Mutating an antibody Fv against an AsnC family transcriptional regulator

The binder covers a largely helical patch on an AsnC family transcriptional regulator from Paracoccaceae, where acidic side chains lie among tyrosines, with loops at the edges. All structures and binding effects here are computed estimates that experiments would have to confirm.

Target sequence: MRCVFVQFRCQPGKTYEVADAIYDREVVSELYSTSGDFDLIAKVYIPEGEDVGHFLTKRLFDIPGISRTVTTMTFRAF

Starting Fv: VH: QVQLVQSGAEVKKPGASVKVSCKAFGYTLTMYIIHWVRQAPGQGLEWVGWINPKNGDSNYAQKFQGRVTMTRDTSISTAYMELSRLRSDDTAVYYCARETKFLSVLRIWGQGTMVTVSS VL: DIQMTQSPSSVSASVGDRVTIACRASESIGSDLNWYQQRPGKAPQLLIYAASNLLSGVPSRFSGSGSGTDFTLTINSLQPEDFATYYCQQVYTDSWTFGGGTKLEIK

Predicted structure:
Amino acid sequence: MRCVFVQFRCQPGKTYEVADAIYDREVVSELYSTSGDFDLIAKVYIPEGEDVGHFLTKRLFDIPGISRTVTTMTFRAF
Amino acid sequence: QVQLVQSGAEVKKPGASVKVSCKAFGYTLTMYIIHWVRQAPGQGLEWVGWINPKNGDSNYAQKFQGRVTMTRDTSISTAYMELSRLRSDDTAVYYCARETKFLSVLRIWGQGTMVTVSS
Amino acid sequence: DIQMTQSPSSVSASVGDRVTIACRASESIGSDLNWYQQRPGKAPQLLIYAASNLLSGVPSRFSGSGSGTDFTLTINSLQPEDFATYYCQQVYTDSWTFGGGTKLEIK
């Protein structure tokens, strides 16, 4: 399992609806509301052998109410 | 696809009990609270209560306190509602519904189970 | 328990009409109010949450407003599929309560 972090900016008033949809996809281990330029951050499990971009697009990015995302790849856990 | 599938219609006599099942598909049962809502023929919706399938905690509407028991079996992804000492005014369609995680809304509903109480 | 009173109990209207449905709470519930649509023989479907937030995928002709004790659901330019029963629901307390419903019938 590879881990990536995804930040979500949501359309006004849609943050909790988007959070519910993200949680329902059962692909995140942790989901937080955040301050600043983004509304949510998720820790996402990527199965071995999966293309990260394809997986995220198929499983998360079709959720209505997302206006912007940023994906942070990870290299090493300490 | 996420869905809730309920057990079939029941006909009961007054004084009996009924146990309605609600099987979860396409998601992990323990991640969400399950509510039960009933609707008598031609009448409005009435909230019965909820169960947290993770730990078995429940909360019932005062009207049903002492007559309703909500349980679950996580090994078969199924929630249950049992209503005892049935009366004719317990005749209704009983729905299970899944509460969303963050909004306090019911988006996913079972198809409903008709329970008829008659002599 | 918080009582939820809907009015009217039924309304007759034509396609293209504007309809407003009222819901009143027996005590203040802030904005902790949802609206559901129920078509005959079907389970209820969520339309609006937190008084005024339209669920994604629900047509924009639906809108909700209000806070405290007085709430409204408005349907602009009724469509044939809108003829159904509508319920408000408070979620302010641990003991949830539905309104009595408003049946919207074709004239």

Heavy-chain residues carry the prefix H:, light-chain residues carry L:, and target residues have no prefix. Numbering is sequential along each chain and follows no antibody scheme. Each round mutates the parent, the best design so far.

At the start, CDR-H3 lies against Y16, E17, D20 and Y23 and forms a salt bridge with D24. CDR-H1 meets Y23, D24 and E26, while the light chain covers K14 and E17.

Round 1. Would H:T28K/H:L103F strengthen the binder's grip on the target?

Prediction: No, it weakens the grip. In the parent, H:T28 in CDR-H1 makes a backbone hydrogen bond to E26, and H:L103 in CDR-H3 rests against Y16, E17 and D20. The variant cannot be placed reliably on the target. Phenylalanine may fit the leucine's space poorly, but either mutation could be responsible.

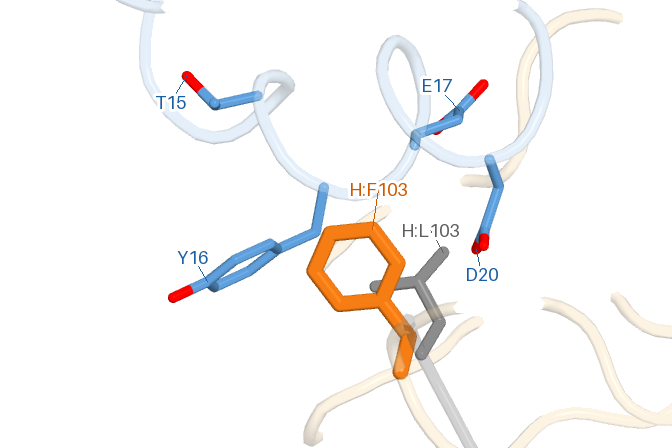
H:L103F is overlaid on the parent's pose near Y16, E17 and D20, with the old side chain gray, the new one orange and target residues blue. Dashes in these pictures mark polar contacts in a single prediction; the text follows the consensus of the predictions, so the two can differ.

Round 2. Assuming H:T100S/L:L55A were built, would it beat the parent at binding?

Prediction: Probably not; it would fall short. H:T100 in CDR-H3 touches and hydrogen-bonds to D20, while L:L55 in CDR-L2 leans on E17. Both replacements are smaller, so lost packing is a plausible cause, though no dependable pose emerges to show it.

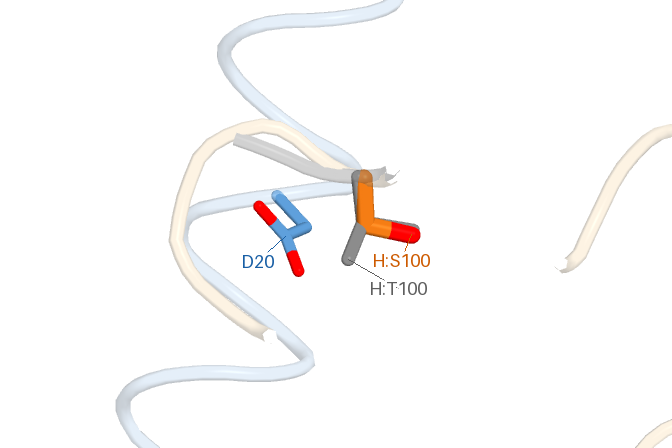
H:T100S is shown beside D20.

Round 3. A quick check on H:T100E/L:L54Y: gain, loss, or wash?

Prediction: Loss. Glutamate puts a negative charge where threonine bonds to the acidic D20, which suggests repulsion. L:L54 in CDR-L2 bonds to K14 through its backbone, as tyrosine could in principle do too, but the variant's contacts are uncertain.

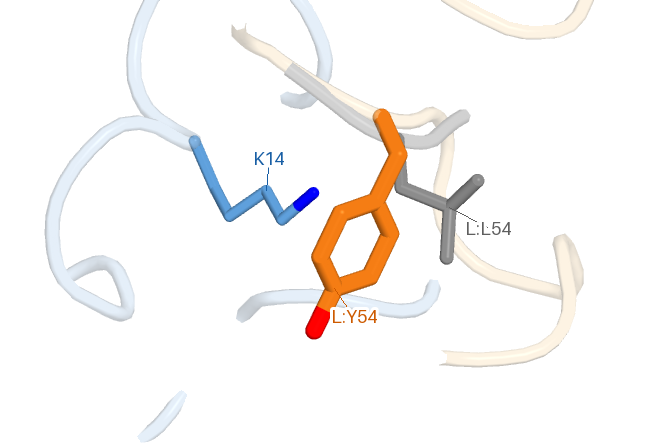
L:L54Y is shown beside K14.

Round 4. Would H:L103I/L:Y49R tighten the binder's hold?

Prediction: No, it loosens the hold, and no clear binding position emerges. Isoleucine branches closer to the backbone than leucine and may sit differently against Y16, E17 and D20. The framework residue L:Y49 gives E17 both packing and a hydrogen bond. Arginine could pair with that acid, but complementary charge is not enough in this combination.

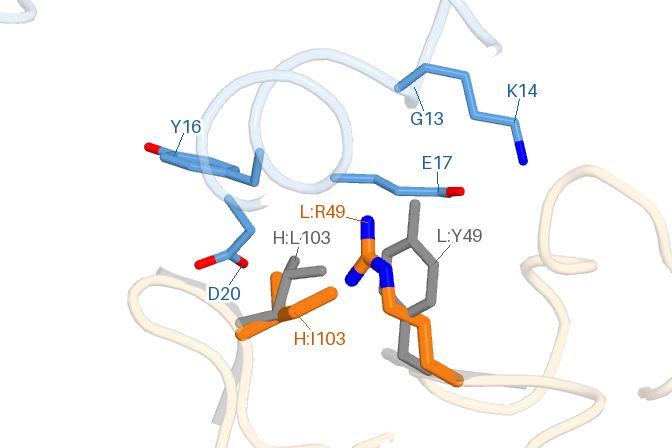
H:L103I and L:Y49R appear with K14, Y16, E17 and D20.

Round 5. If L:N53I/L:S56I were made, would it outdo the parent?

Prediction: Most likely, yes, and it becomes the new parent. In CDR-L2, L:I56 gives up serine's side-chain hydrogen bond to E17, keeps the backbone one, and nestles against K14, E17 and P64. L:I53 only grazes G13 and K14, much as asparagine grazes G13. The wider nonpolar contact of L:I56 seems the likelier source of the gain, which comes even though H:T100 loses its hydrogen bond to D20.

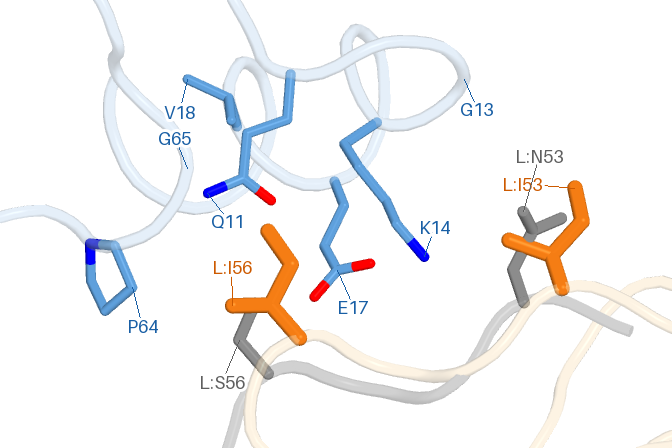
L:N53I and L:S56I appear with G13, K14, E17 and P64.

Round 6. Is H:Y32W/H:K101D a gain, a loss, or a wash?

Prediction: A large loss. In the parent, H:Y32 in CDR-H1 hydrogen-bonds to D24, and H:K101 in CDR-H3 lies against Y23 with its backbone bonded to D20. Tryptophan removes the hydroxyl and adds bulk, while aspartate brings a short, negative side chain to an acidic surface. Either could explain why the variant finds no convincing pose.

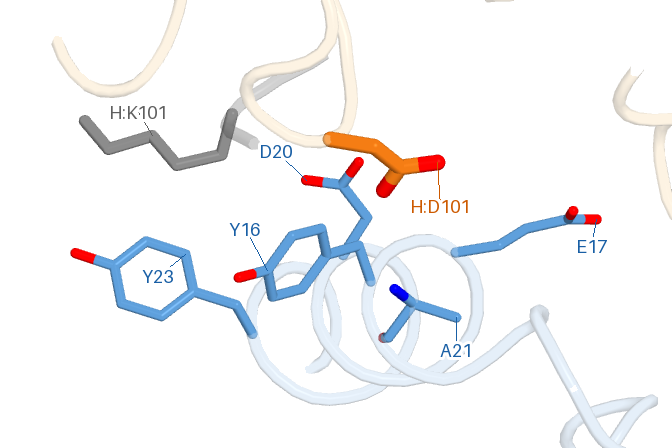
H:K101D is overlaid on the parent's pose near E17, D20 and Y23.

Round 7. Would L:Y49R/L:I56S strengthen binding?

Prediction: No, it weakens binding sharply, leaving the pose unresolved. Returning to serine presumably forfeits the packing of L:I56 against K14, E17 and P64, while arginine again replaces the ring beside E17. Both pairs containing L:Y49R fall short, though neither isolates it.

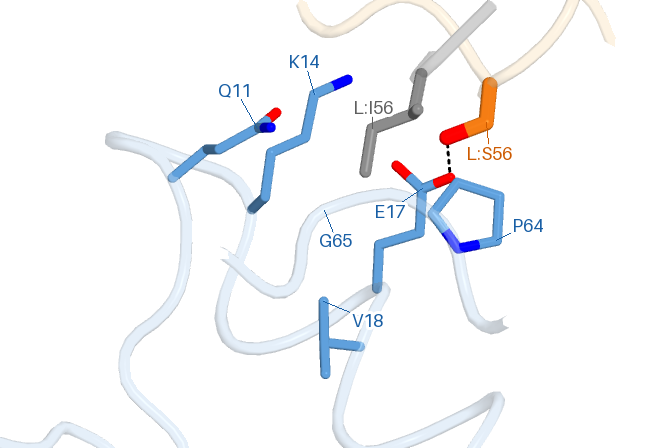
L:I56S is shown with K14, E17 and P64.

Round 8. Assuming H:Y32H/H:T100N were built, would it bind better than the parent?

Prediction: Most likely, yes, and both mutations carry forward. H:T100 only brushes D20 in the parent, whereas H:N100 packs against it and forms a hydrogen bond, a natural role for an amide beside a carboxylate. H:H32 keeps the bond to D24 and adds contact with Y23. H:L103 also regains a backbone bond to D20, suggesting that the pair seats CDR-H3 better on the helix.

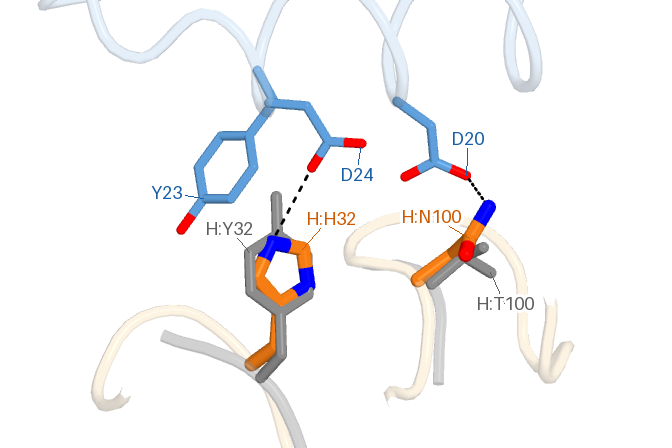
H:Y32H and H:T100N appear with D20, Y23 and D24.

Round 9. A quick check on H:F102Y/H:R107S: gain, loss, or wash?

Prediction: A large loss, with no trustworthy pose. Both sites are in CDR-H3, where H:F102 presses against A19, D20 and Y23, and an added hydroxyl might be hard to accommodate. H:R107 has no lasting target contact, but replacing it could alter the loop or reduce attraction to the acidic patch.

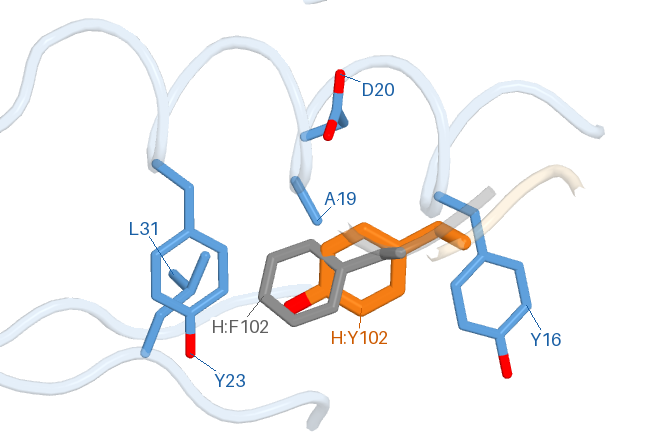
H:F102Y is shown among target residues Y16, A19, D20, Y23 and L31.

Round 10. Would H:N100Y/L:I56N improve the grip?

Prediction: No, the grip weakens. H:Y100 still touches D20 but loses the hydrogen bond. L:N56 adds hydrogen bonds to K14 and E17 while giving up packing against K14 and P64, and H:M31 gains a backbone bond to Y23. The new bonds apparently do not repay the losses, perhaps because polar groups at the surface already bond well to water.

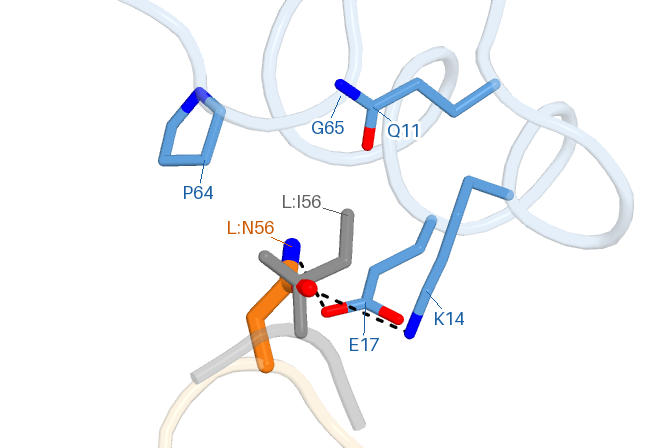
L:I56N is shown with K14, E17 and P64.

Round 11. If H:T28V/H:L103K were made, would it beat the parent?

Prediction: Probably not; it would fall far short. H:T28 now bonds to E26 through both backbone and side chain, and valine has its shape without its hydroxyl. Lysine might attract E17, yet may replace the branched leucine poorly against Y16. With no reliable pose, both explanations remain tentative.

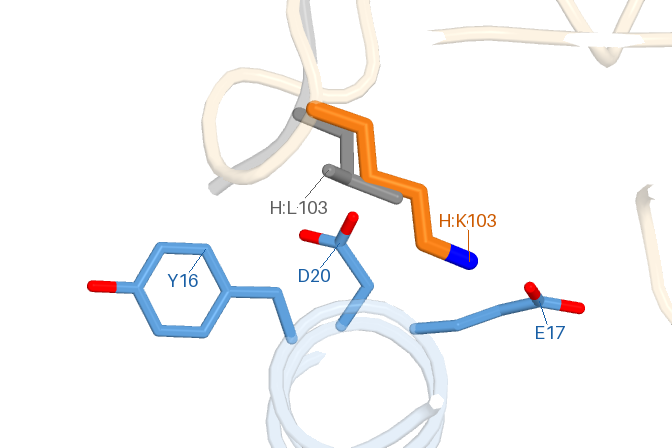
H:L103K is overlaid on the parent's pose near Y16, E17 and D20.

Round 12. Does H:M31V/H:K101W come out as a gain, a loss, or a wash?

Prediction: Loss. H:M31 in CDR-H1 reaches Y23, but the shorter valine makes no stable contact, and neighbouring H:H32 loses its packing there too. H:W101 preserves lysine's contacts with D20 and Y23, without the positive charge. Thinner coverage of Y23 and reduced attraction may both contribute.

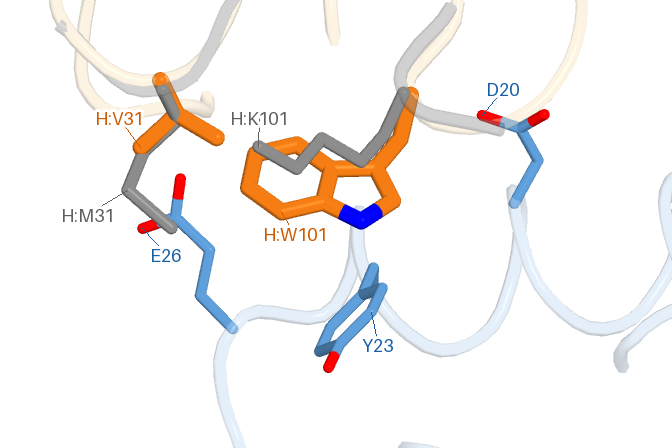
H:M31V and H:K101W appear with D20, Y23 and E26.

Round 13. Would H:R98N/L:L55N give a firmer hold?

Prediction: No, a much weaker one. H:R98, at the base of CDR-H3, forms the salt bridge with D24, which a short, neutral asparagine cannot reproduce. L:L55N also makes a packing partner of E17 polar. The variant has no settled pose, and although the salt bridge is the obvious suspect, the two effects cannot be separated.

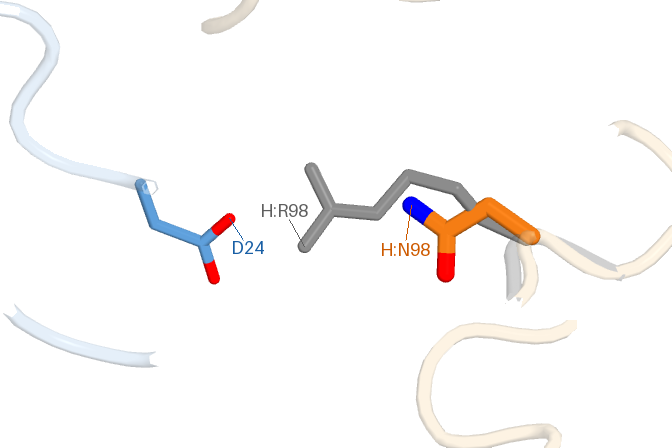
H:R98N is overlaid on the parent's pose beside D24.

Round 14. Assuming H:M31F/L:Y49I were built, would it surpass the parent?

Prediction: Probably not; they would be about even, so the parent stays. H:F31 reaches E26 as well as Y23, while L:I49 loses tyrosine's packing and hydrogen bond with E17. Elsewhere, H:R107 forms a salt bridge with E17 and H:F102 gains contact with the target's L31. Gains and losses appear to cancel, so L:Y49 is replaceable in at least this setting.

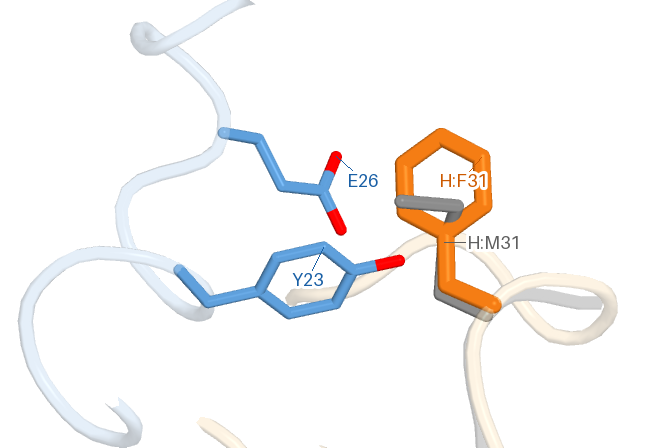
H:M31F is shown with Y23 and E26.

Round 15. A quick check on H:M31L/H:S104P: gain, loss, or wash?

Prediction: Gain, and this variant becomes the parent. H:L31 spans Y23 and E26, where methionine meets only Y23. Neither H:S104 nor H:P104 makes a steady target contact, but proline might stiffen CDR-H3 in a useful shape. The benefit could come from either site or both.

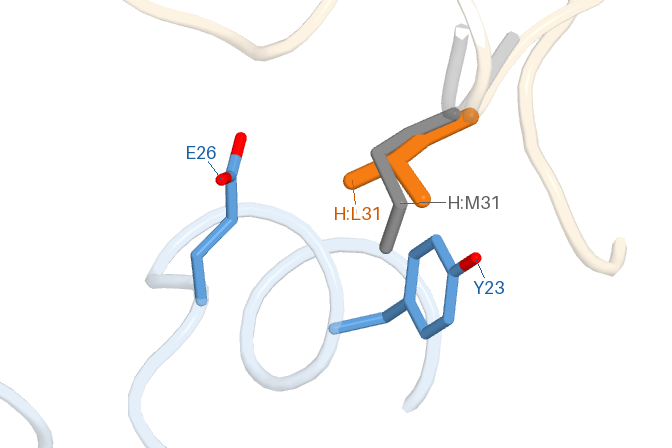
H:M31L is shown with Y23 and E26.

Round 16. Would H:F102R/H:R107Y strengthen the grip?

Prediction: No, it weakens the grip greatly, and the variant cannot be positioned with confidence. Despite the nearby D20, arginine is probably a poor substitute for a nonpolar ring against A19 and Y23. H:R107 only skims E17 in the parent, but it changes alongside H:F102 here as in round 9, so it may share the blame.

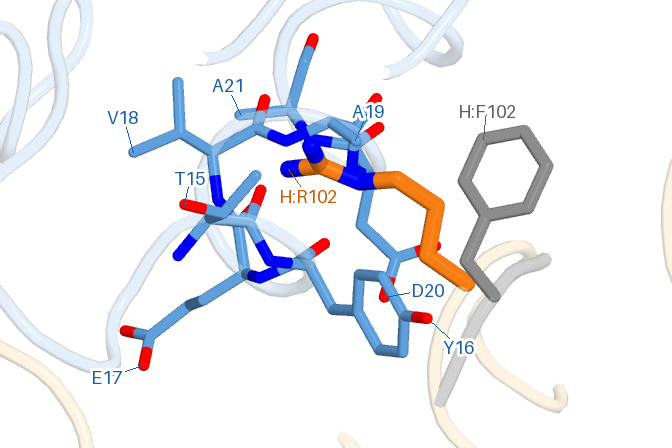
H:F102R is overlaid on the parent's pose near Y16, A19 and D20.

Round 17. If L:Y49F/L:I53Y were made, would it bind better than the parent?

Prediction: Probably not; it would trail far behind. Phenylalanine lacks the hydroxyl with which L:Y49 bonds to E17, yet round 14 loses that bond at no net cost. A bulky L:Y53 might crowd G13 and K14, which isoleucine scarcely meets. Without a credible pose, the contacts leave the size of this drop unexplained.

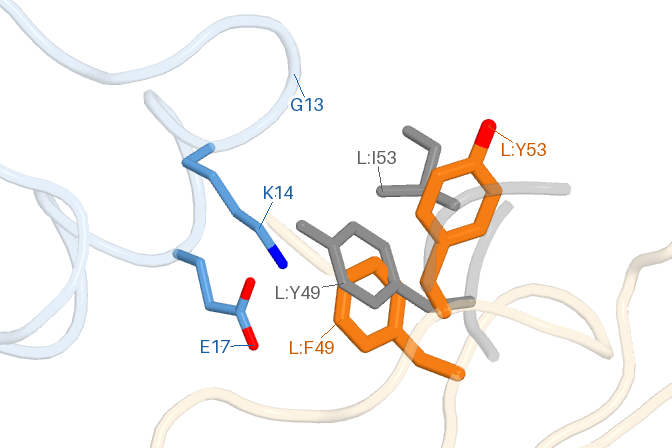
L:Y49F and L:I53Y appear with G13, K14 and E17.

Round 18. Is H:L31R/H:I33K a gain, a loss, or a wash?

Prediction: Gain, and both mutations are kept. H:R31 retains the packing against Y23 and E26, adding a salt bridge to E26 and a hydrogen bond to the backbone of Y23. Its long stem and charged tip seem well suited to this aromatic and acidic edge. Also in CDR-H1, H:K33 makes no more lasting contact than isoleucine does, though its charge might help from a distance.

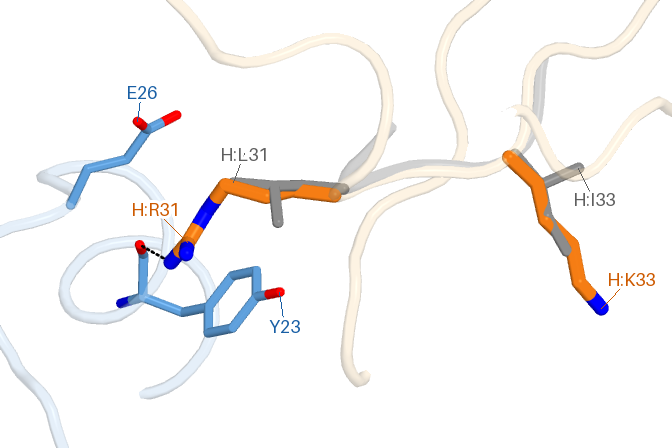
H:L31R and H:I33K appear with Y23 and E26.

The best design overall comes from round 18 and is predicted to bind far better than the start, with moderate confidence in its modelled interface. It carries H:M31R/H:Y32H/H:I33K/H:T100N/H:S104P and L:N53I/L:S56I.

Final Fv: VH: QVQLVQSGAEVKKPGASVKVSCKAFGYTLTRHKIHWVRQAPGQGLEWVGWINPKNGDSNYAQKFQGRVTMTRDTSISTAYMELSRLRSDDTAVYYCARENKFLPVLRIWGQGTMVTVSS VL: DIQMTQSPSSVSASVGDRVTIACRASESIGSDLNWYQQRPGKAPQLLIYAASILLIGVPSRFSGSGSGTDFTLTINSLQPEDFATYYCQQVYTDSWTFGGGTKLEIK

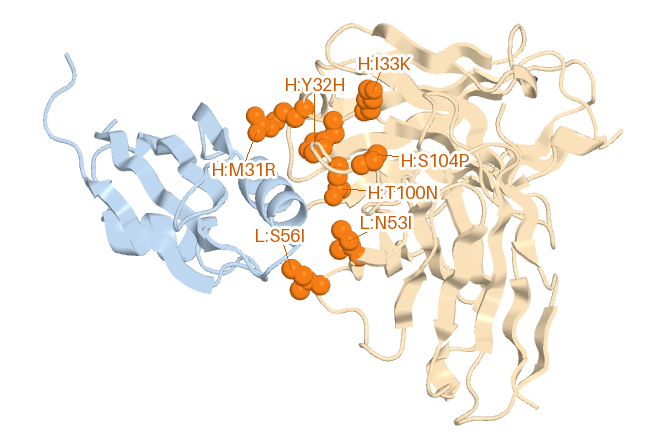
The whole final complex shows the target in pale blue and the binder in pale orange, with side chains that differ from the start as orange spheres.

The predictions favor a binder that meets this target's acids with hydrogen-bond donors and well-placed positive charges while preserving nonpolar packing. At the centre, D20 takes a hydrogen bond from the amide of H:N100 and backbone bonds from H:K101, H:F102 and H:L103. The favored side chains there include a nonpolar ring at H:102 against A19 and Y23, and leucine at H:103 against Y16 and E17.

On one flank, they favor arginines at H:98 and H:31 for D24 and E26, with the hydroxyl of H:T28 bonding to E26 and H:H32 and H:K101 resting against Y23. On the other, they favor aliphatic side chains at L:55 and L:56 around E17, the latter reaching K14 and P64, supported by hydrogen bonds from L:Y49 to E17 and from the L:L54 backbone to K14.

Because every mutation comes paired with another, these preferences are inferences. The predictions argue against acids at H:100 or H:101, against shortening side chains that reach the target, and against trading the hydrophobic H:F102 or H:L103 for a positive charge simply because the surface is acidic.